Mutating an antibody Fv against a Planctomycetia DUF4224 protein

The target was a DUF4224 domain-containing protein from Planctomycetia: MARPTHDKPISPDERQLAERLGFVTGKWYWIRRSDGSLSPHLFHRIEVDAQGNYVGQFFVGSFLRRFPLSAAVGEATMPRKR

The starting Fv, numbered sequentially along each chain, was: VH: QVQLQESGPGLVAPSQSLSITCTVSGFSLTSYNVNWVRQPPGKGLEWLGMIAFNDKLYYNSALKSRLSISKDNSKSQVFLKMNSLHTDDTARYYCARTRTDYIKYWGQGTTVTVSS VL: DIVLTQSPASLSASVGETVTITCRASGNLDNDLAWYQQKQGKSPQLLVYYASDLADGVPSRFSGSGSGTQYSLKINSLQPDDFGSYYCQHLGDDRVTFGGGTKLEIK

A model of the two together, with the target as the first chain:
């Protein structure tokens, strides 16, 4: 399957696949950036790239950026607001 | 169908202000980001800024002091204003929709000439 | 801030040839690199995103490749309709960056 555009709705099957891989839309994950630093980003949806690798769309500010799922090194638990 | 269309003044004198309207259809401004990009004649693409689905603003730092971007979600319009025009602001001005790391939908652009 | 340097700035090639255009980044892009074609008088059109994924409707003779700081767009079996300008683009944390462009002229 070609990679979906972000225009398409997230299907139940796509959401279920992401969840089996540990990724839930609307949760935060630590992303290892190219400079080695970690930053927390909100997960949006999963994709499969042209080589068949899993890729995630994450918010960086107001932009959705693509990172390989292997760049996500764990769920980032955000503090609850008081 | 997703469409964007720019409407601008055509000819503007130096030191005046430029105002361009981007009218969009086929999508909601509360779901997508709209970028402004310009291209001087015979030159490359220069990103000017973006207004996001959640109203957050991003500007090219070199131009930020002269730029203002706003939108009216109910009218499906995005506005670009640039103050203190110079002749080197002569360019074709595009609005373009994005949400991800690429830009698929572009307007046709509108040419603005800054000249006496 | 990421700077994108395209090379060559211009080139001429014959129909049927294969050409390669490069985009070098000042820092690692993690494949966040898109390619656009712009024909004279027209808006840019997306060719490739995420370094190597073809946009819908783009002929398979176009291919993107690369990683880290070095990326390429390859056009196999050049057609007359392929002449124009090509731009690479990166999305940073708070801005969009374009390369300087490559003008492709058909001999």
């Amino acid at each position: 399957m070609a990679r979906p555009t972000h225009d398409k709705p997230i299907s139940p099957d796509e959401r279920q696949l992401a969840e089996r891989l540990g990724f839930v839309t609307g949760k935060w994950y630590w992303i290892r950036r190219s400079d080695g630093s970690l930053s927390p980003h909100l997960f949006h949806r999963i994709e499969v790239d042209a080589q068949g690798n899993y890729v995630g769309q994450f918010f960086v500010g107001s932009f959705l950026r693509r990172f390989p799922l292997s760049a996500a090194v764990g769920e980032a638990t955000m503090p609850r607001k008081r | 169908q997703v469409q964007l269309q720019e409407s601008g003044p055509g000819l503007v004198a130096p030191s005046q202000s430029l105002s361009i309207t981007c009218t969009v259809s086929g999508f909601s401004l509360t779901s997508y980001n709209v970028n402004w990009v310009r291209q001087p004649p015979g030159k490359g693409l220069e990103w000017l800024g973006m207004i996001a689905f959640n109203d957050k603003l991003y500007y090219n730092s070199a131009l930020k002091s002269r730029l203002s971007i706003s939108k009216d979600n109910s009218k499906s319009q995005v506005f670009l204003k640039m103050n203190s025009l110079h002749t080197d602001d002569t360019a074709r001005y595009y609005c373009a929709r994005t949400r991800t790391d690429y830009i698929k939908y572009w307007g046709q652009g509108t040419t603005v000439t800054v000249s006496s | 801030d990421i700077v994108l340097t395209q090379s060559p700035a211009s080139l001429s090639a014959s129909v049927g040839e294969t050409v390669t255009i490069t985009c070098r980044a000042s820092g690692n892009l993690d494949n966040d690199l898109a390619w656009y074609q712009q024909k004279q008088g027209k808006s840019p059109q997306l060719l490739v995103y995420y370094a190597s994924d073809l946009a819908d409707g783009v002929p398979s003779r176009f291919s993107g490749s690369g990683s880290g700081t070095q990326y390429s767009l390859k056009i196999n079996s050049l057609q007359p309709d392929d002449f124009g300008s090509y731009y690479c683009q990166h999305l940073g944390d708070d801005r969009v960056t374009f390369g300087g462009g490559t003008k492709l002229e058909i001999k």

All structures and changes in binding described here were predicted by computation, and none was measured.

Binding-wise, the VL L91Y variant was predicted to be severely impaired. Leu91 in CDR-L3 rested against target Phe63, as did the tyrosine. Elsewhere, though, VH Phe53 lost its packing with target Ser62, and VH Arg99 lost its backbone hydrogen bond and packing with target Leu64. The larger ring probably could not fit without disturbing its neighbors.

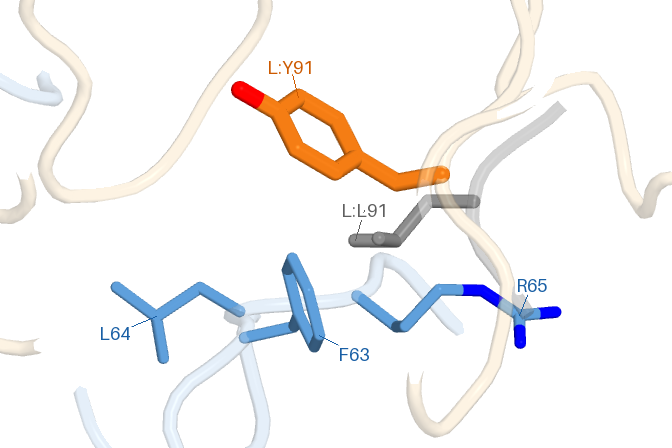
VL L91Y, with the old side chain in gray, the new one in orange, and target Phe63, Leu64 and Arg65 in blue. Throughout, dashed lines are the polar contacts of just the one model drawn; the description keeps to bonds found in a majority of the models.

As a variant of the parent, still the starting Fv, VH R99Y was a stronger predicted binder. Arg99 in CDR-H3 had lain against target Leu64 and shared a backbone hydrogen bond with it, whereas the tyrosine only grazed target His6 and Asp7. Those contacts did not explain the gain, though shedding a positive charge may have suited this arginine-rich site. This variant became the parent.

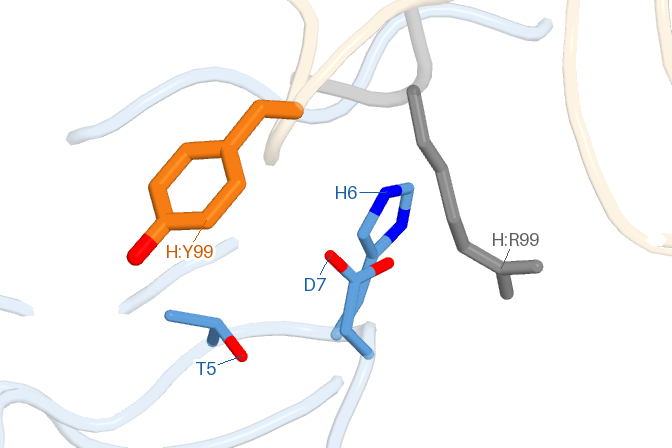
VH R99Y with target Thr5, His6 and Asp7, the old binder overlaid on the new pose.

Bottom line on VL G92L: much poorer predicted binding. Gly92 in CDR-L3 had brushed target Arg65, and the leucine found no consistent contact. VH Asp101 and VL Asp32 gained packing against that arginine, without compensating. The loop may have depended on glycine's small size or backbone freedom.

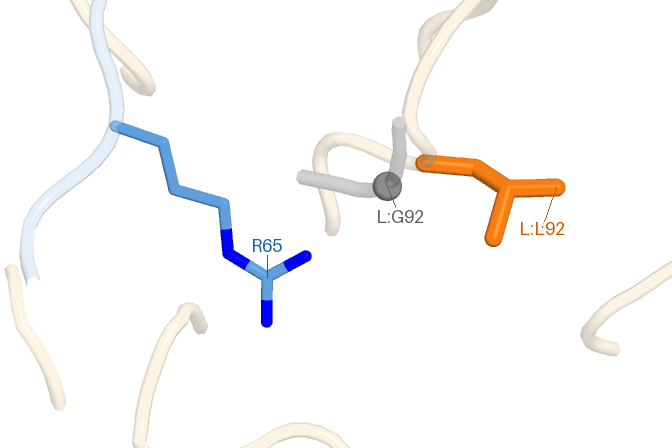
VL G92L with target Arg65.

The VL D30A variant was modelled as a far worse binder than the parent. Asp30 in CDR-L1 had hydrogen-bonded to target Ser34, which an alanine side chain cannot do. The variant could not be placed reliably on the target, so the missing polar group was only a plausible cause.

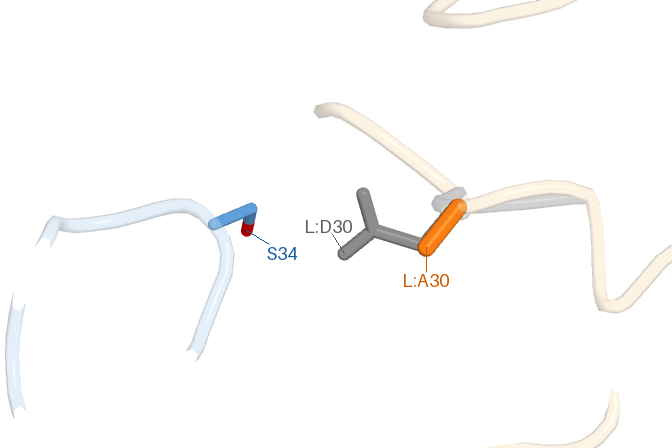
VL D30A overlaid on the parent's pose, with target Ser34.

Predicted binding of the VL D53E variant was essentially unchanged. Asp53 in CDR-L2 had contacted target Asp49 and Ala50, hydrogen-bonding to the Ala50 backbone while lying near the like charge of target Glu47. Glutamate kept the hydrogen bond but brought its charge near Asp49, apparently trading one repulsion for another. The parent kept aspartate.

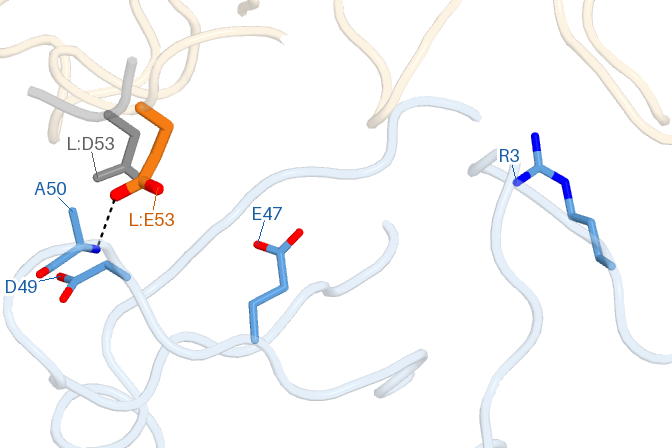
VL D53E with target Arg3, Glu47, Asp49 and Ala50.

Relative to the parent, VL D93M was expected to bind much more weakly. Asp93 in CDR-L3 had formed salt bridges with target Arg33 and Arg65 and sat against target Val60. Methionine preserved only the Val60 contact, while VL Asp32 gained packing with Arg65. Packing seemed a poor substitute for a negative charge beside these arginines.

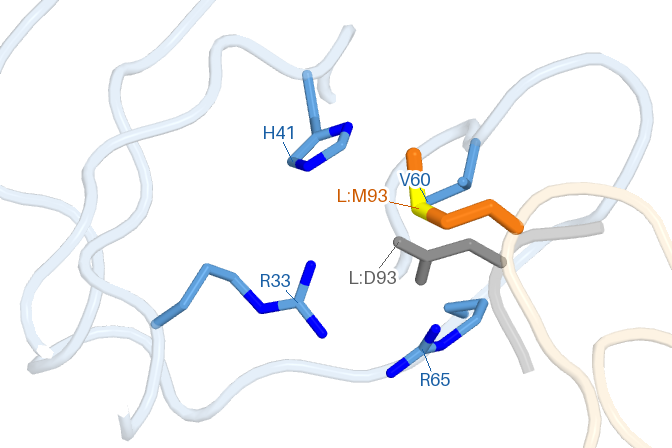
VL D93M with target Arg33, His41, Val60 and Arg65.

Bottom line on VH N54I: a large drop in computed binding. Asn54 in CDR-H2 had made a hydrogen bond to target Ser62. The isoleucine variant gave no trustworthy pose, so its contacts were unknown, but a branched hydrophobic side chain may have fitted badly in this polar spot.

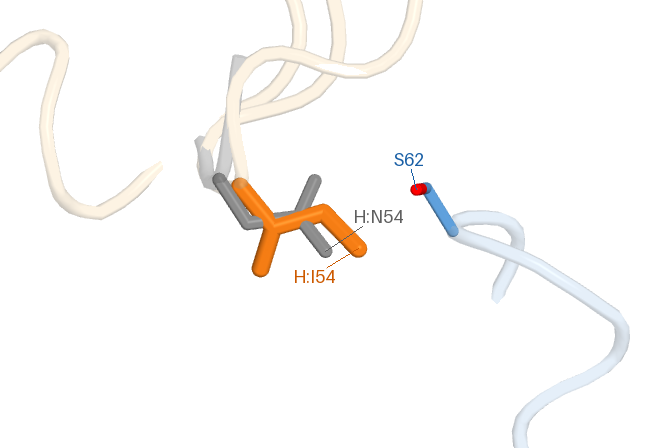
VH N54I overlaid on the parent's pose, with target Ser62.

Against this target, VL D32F was a far worse predicted binder than the parent. The salt bridge from Asp32 in CDR-L1 to target Arg65 gave way to phenylalanine packing against target Arg65 and Phe67, and the Fv shifted. VH Ser31 and Tyr32 gained contacts around target His6 and Asp7, but VH Arg97 lost its salt bridge to Asp7, VH Thr100 its packing with His6, and VL Tyr50 its packing with target Val55. The lost charge and the added bulk may both have contributed.

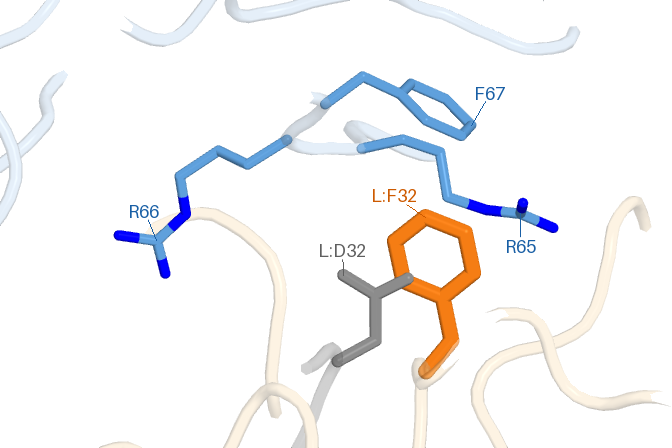
VL D32F with target Arg65, Arg66 and Phe67.

Binding-wise, the VH Y32D variant was about unchanged in the prediction. Tyr32 in CDR-H1 had only skimmed target His6 and Asp7. The aspartate made a hydrogen bond to His6, while VH Thr100 stopped packing against that histidine. The two effects may have cancelled, and the mutation was not kept.

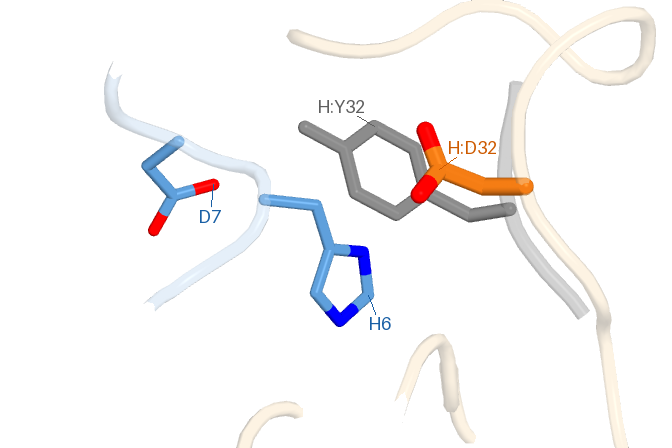
VH Y32D with target His6 and Asp7.

As a variant of the parent, VH N54S was computed to be about equally effective. Serine gave up the asparagine's hydrogen bond and hardly reached target Ser62. That bond therefore looked dispensable, suggesting that isoleucine had suffered from its shape or hydrophobicity. Asn54 stayed.

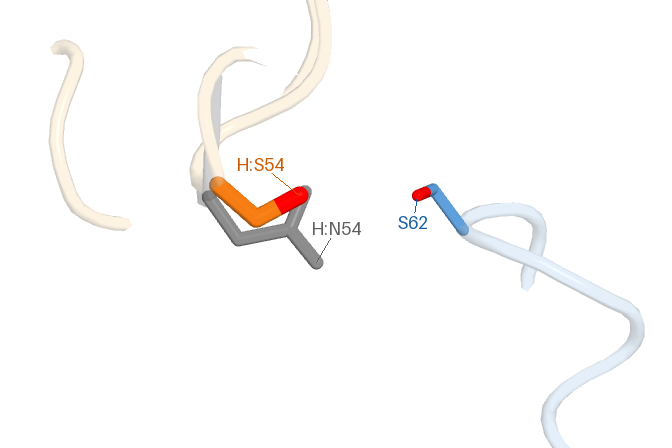
VH N54S with target Ser62.

Bottom line on VH D101G: improved predicted binding. In the starting Fv, this CDR-H3 aspartate had a salt bridge to target Arg66 and a backbone hydrogen bond to target Leu64. In the parent carrying R99Y, however, it merely brushed Leu64, as did the glycine. Direct contacts did not account for the gain; glycine may have relaxed the loop or removed a charge that no longer had a partner. The mutation was carried forward.

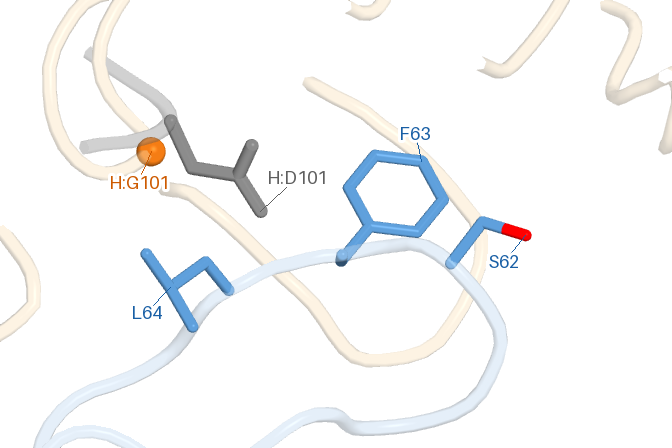
VH D101G with target Ser62, Phe63 and Leu64.

The VL R95Y variant was modelled as roughly as good a binder as the new parent. Both arginine and tyrosine at this CDR-L3 position made only glancing contact with target Phe63, probably too little for the swap to matter. Arg95 was retained.

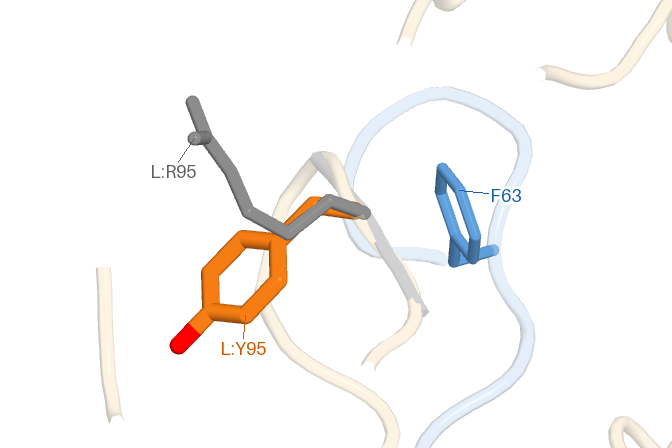
VL R95Y with target Phe63.

Predicted binding of the VL L91G variant was badly impaired. In this parent, Leu91 packed against target Phe63 and Arg65, and its backbone hydrogen-bonded to Arg65. Glycine left only a faint contact with the arginine. VL Asp30 also lost its hydrogen bond to target Ser34, and VL Asp53 its packing with target Asp49, suggesting that a side chain at 91 helped seat the other VL loops.

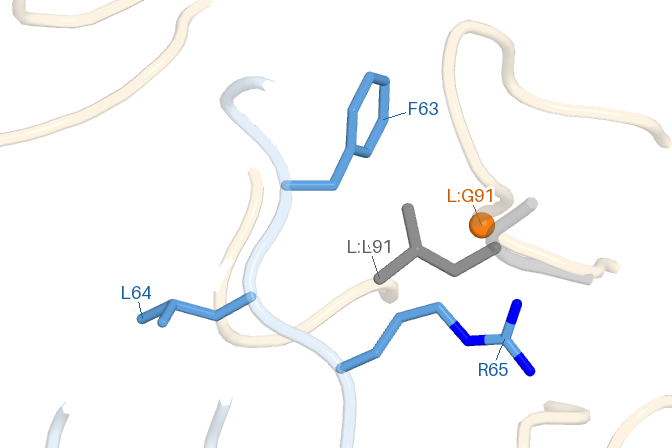
VL L91G with target Phe63, Leu64 and Arg65.

Relative to the parent, VL D30E was expected to bind more strongly. Where Asp30 had only hydrogen-bonded to target Ser34, glutamate packed against that serine, hydrogen-bonded to its backbone and formed salt bridges with target Arg33 and Arg65. The backbone of VL Leu29 also gained a hydrogen bond to Arg65. The extra methylene apparently brought the carboxylate within reach of the arginines, which together with the alanine result argued for an acid here. This variant became the parent.

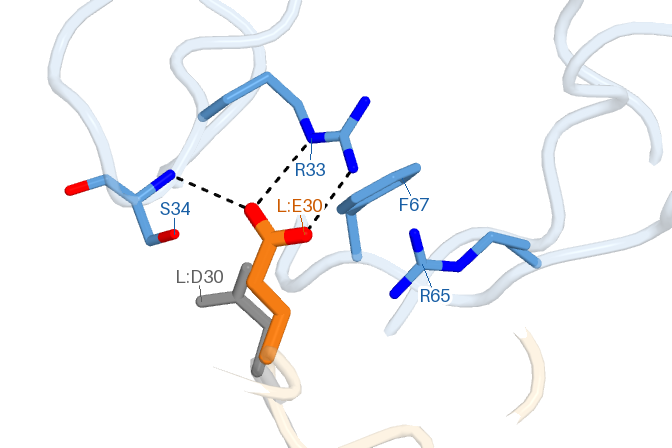
VL D30E with target Arg33, Ser34, Arg65 and Phe67.

Bottom line on VL L91D: predicted binding largely unaffected. Aspartate kept leucine's contact with target Phe63 and the backbone hydrogen bond to target Arg65, though not the packing against Arg65. VL Val96 gained contact with Phe63, and VL Leu29 lost its bond to Arg65. Alongside tyrosine and glycine, each tried in an earlier parent, this suggested that moderate size mattered more than hydrophobicity. Leu91 stayed.

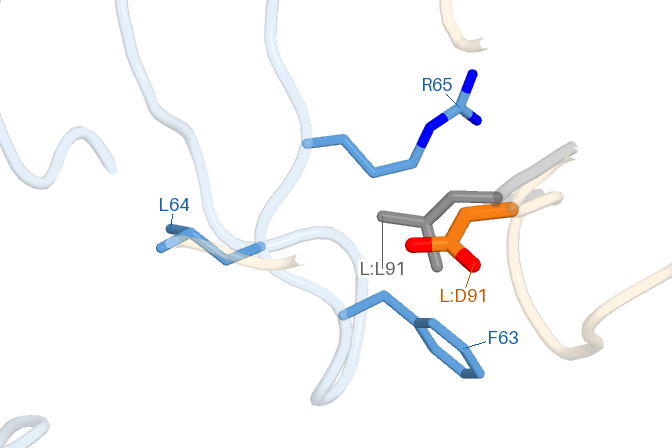
VL L91D with target Phe63, Leu64 and Arg65.

The VH N33L variant was computed to be a much worse binder than the parent. Asn33 in CDR-H1 had hydrogen-bonded to the backbone of target Ser62. Leucine is similar in size but has no amide to make that bond, a likely cause that remained uncertain because no dependable pose emerged.

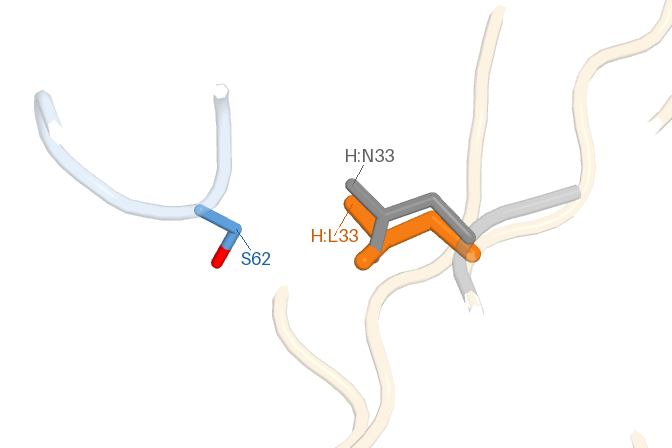
VH N33L overlaid on the parent's pose, with target Ser62.

Binding-wise, the VH S31A variant was predicted to be about the same. Ser31 in CDR-H1 lightly touched target Pro4 and Thr5, and alanine did likewise while also grazing target Arg3. The hydroxyl seemed to contribute little at this edge of the interface, and the mutation was not adopted.

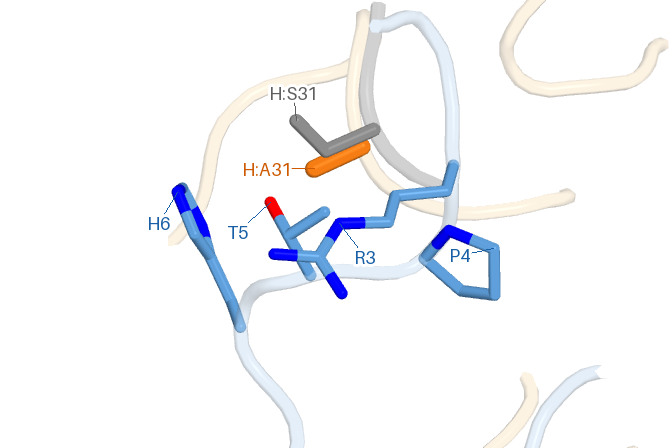
VH S31A with target Arg3, Pro4, Thr5 and His6.

The best design overall combined VH R99Y + D101G with VL D30E. It was predicted to bind far better than the starting Fv, and its interface was modelled with confidence.

Its sequence was: VH: QVQLQESGPGLVAPSQSLSITCTVSGFSLTSYNVNWVRQPPGKGLEWLGMIAFNDKLYYNSALKSRLSISKDNSKSQVFLKMNSLHTDDTARYYCARTYTGYIKYWGQGTTVTVSS VL: DIVLTQSPASLSASVGETVTITCRASGNLENDLAWYQQKQGKSPQLLVYYASDLADGVPSRFSGSGSGTQYSLKINSLQPDDFGSYYCQHLGDDRVTFGGGTKLEIK

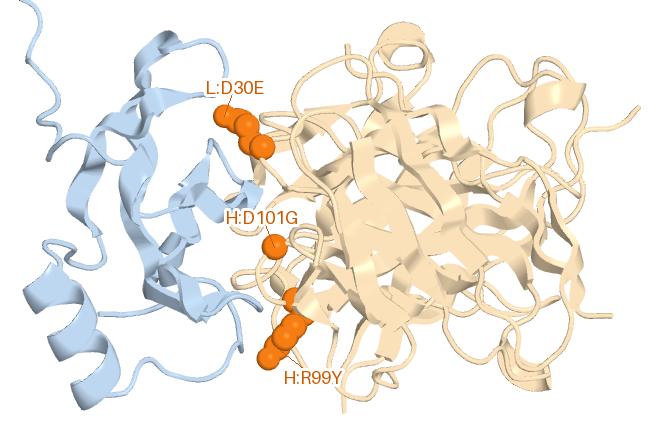
The whole final complex, with the target in pale blue, the binder in pale orange, and VH R99Y + D101G and VL D30E as orange spheres.

Above all, the predictions favored acidic VL side chains around target Arg33 and Arg65. VL Glu30 and Asp93 paired with both arginines and VL Asp32 with Arg65, and glutamate did better than aspartate at position 30. Around target Ser62 and Phe63, they favored a hydrogen-bonding asparagine at VH 33, a small polar residue at VH 54, and a medium-sized one such as leucine or aspartate at VL 91, next to glycine at VL 92. VH Met50, Phe53 and Tyr58 also lined the target's Phe59 to Phe63 stretch, and VL Tyr49 and Tyr50 lay against target Arg66, but these were never varied.

In CDR-H3, the predictions preferred uncharged residues, with tyrosine at VH 99 and glycine at VH 101. In the final model, VH Tyr99 rested on target Asp7, while VH Thr100 and Tyr102 engaged target Arg66. VH 31, VH 32, VL 53 and VL 95 each tolerated the one substitution tried. The changes to avoid, going by predicted binding, were nonpolar replacements for the acids at VL 30, 32 and 93, aliphatic side chains at VH 33 and 54, added bulk at VL 92, and either a large ring or no side chain at VL 91.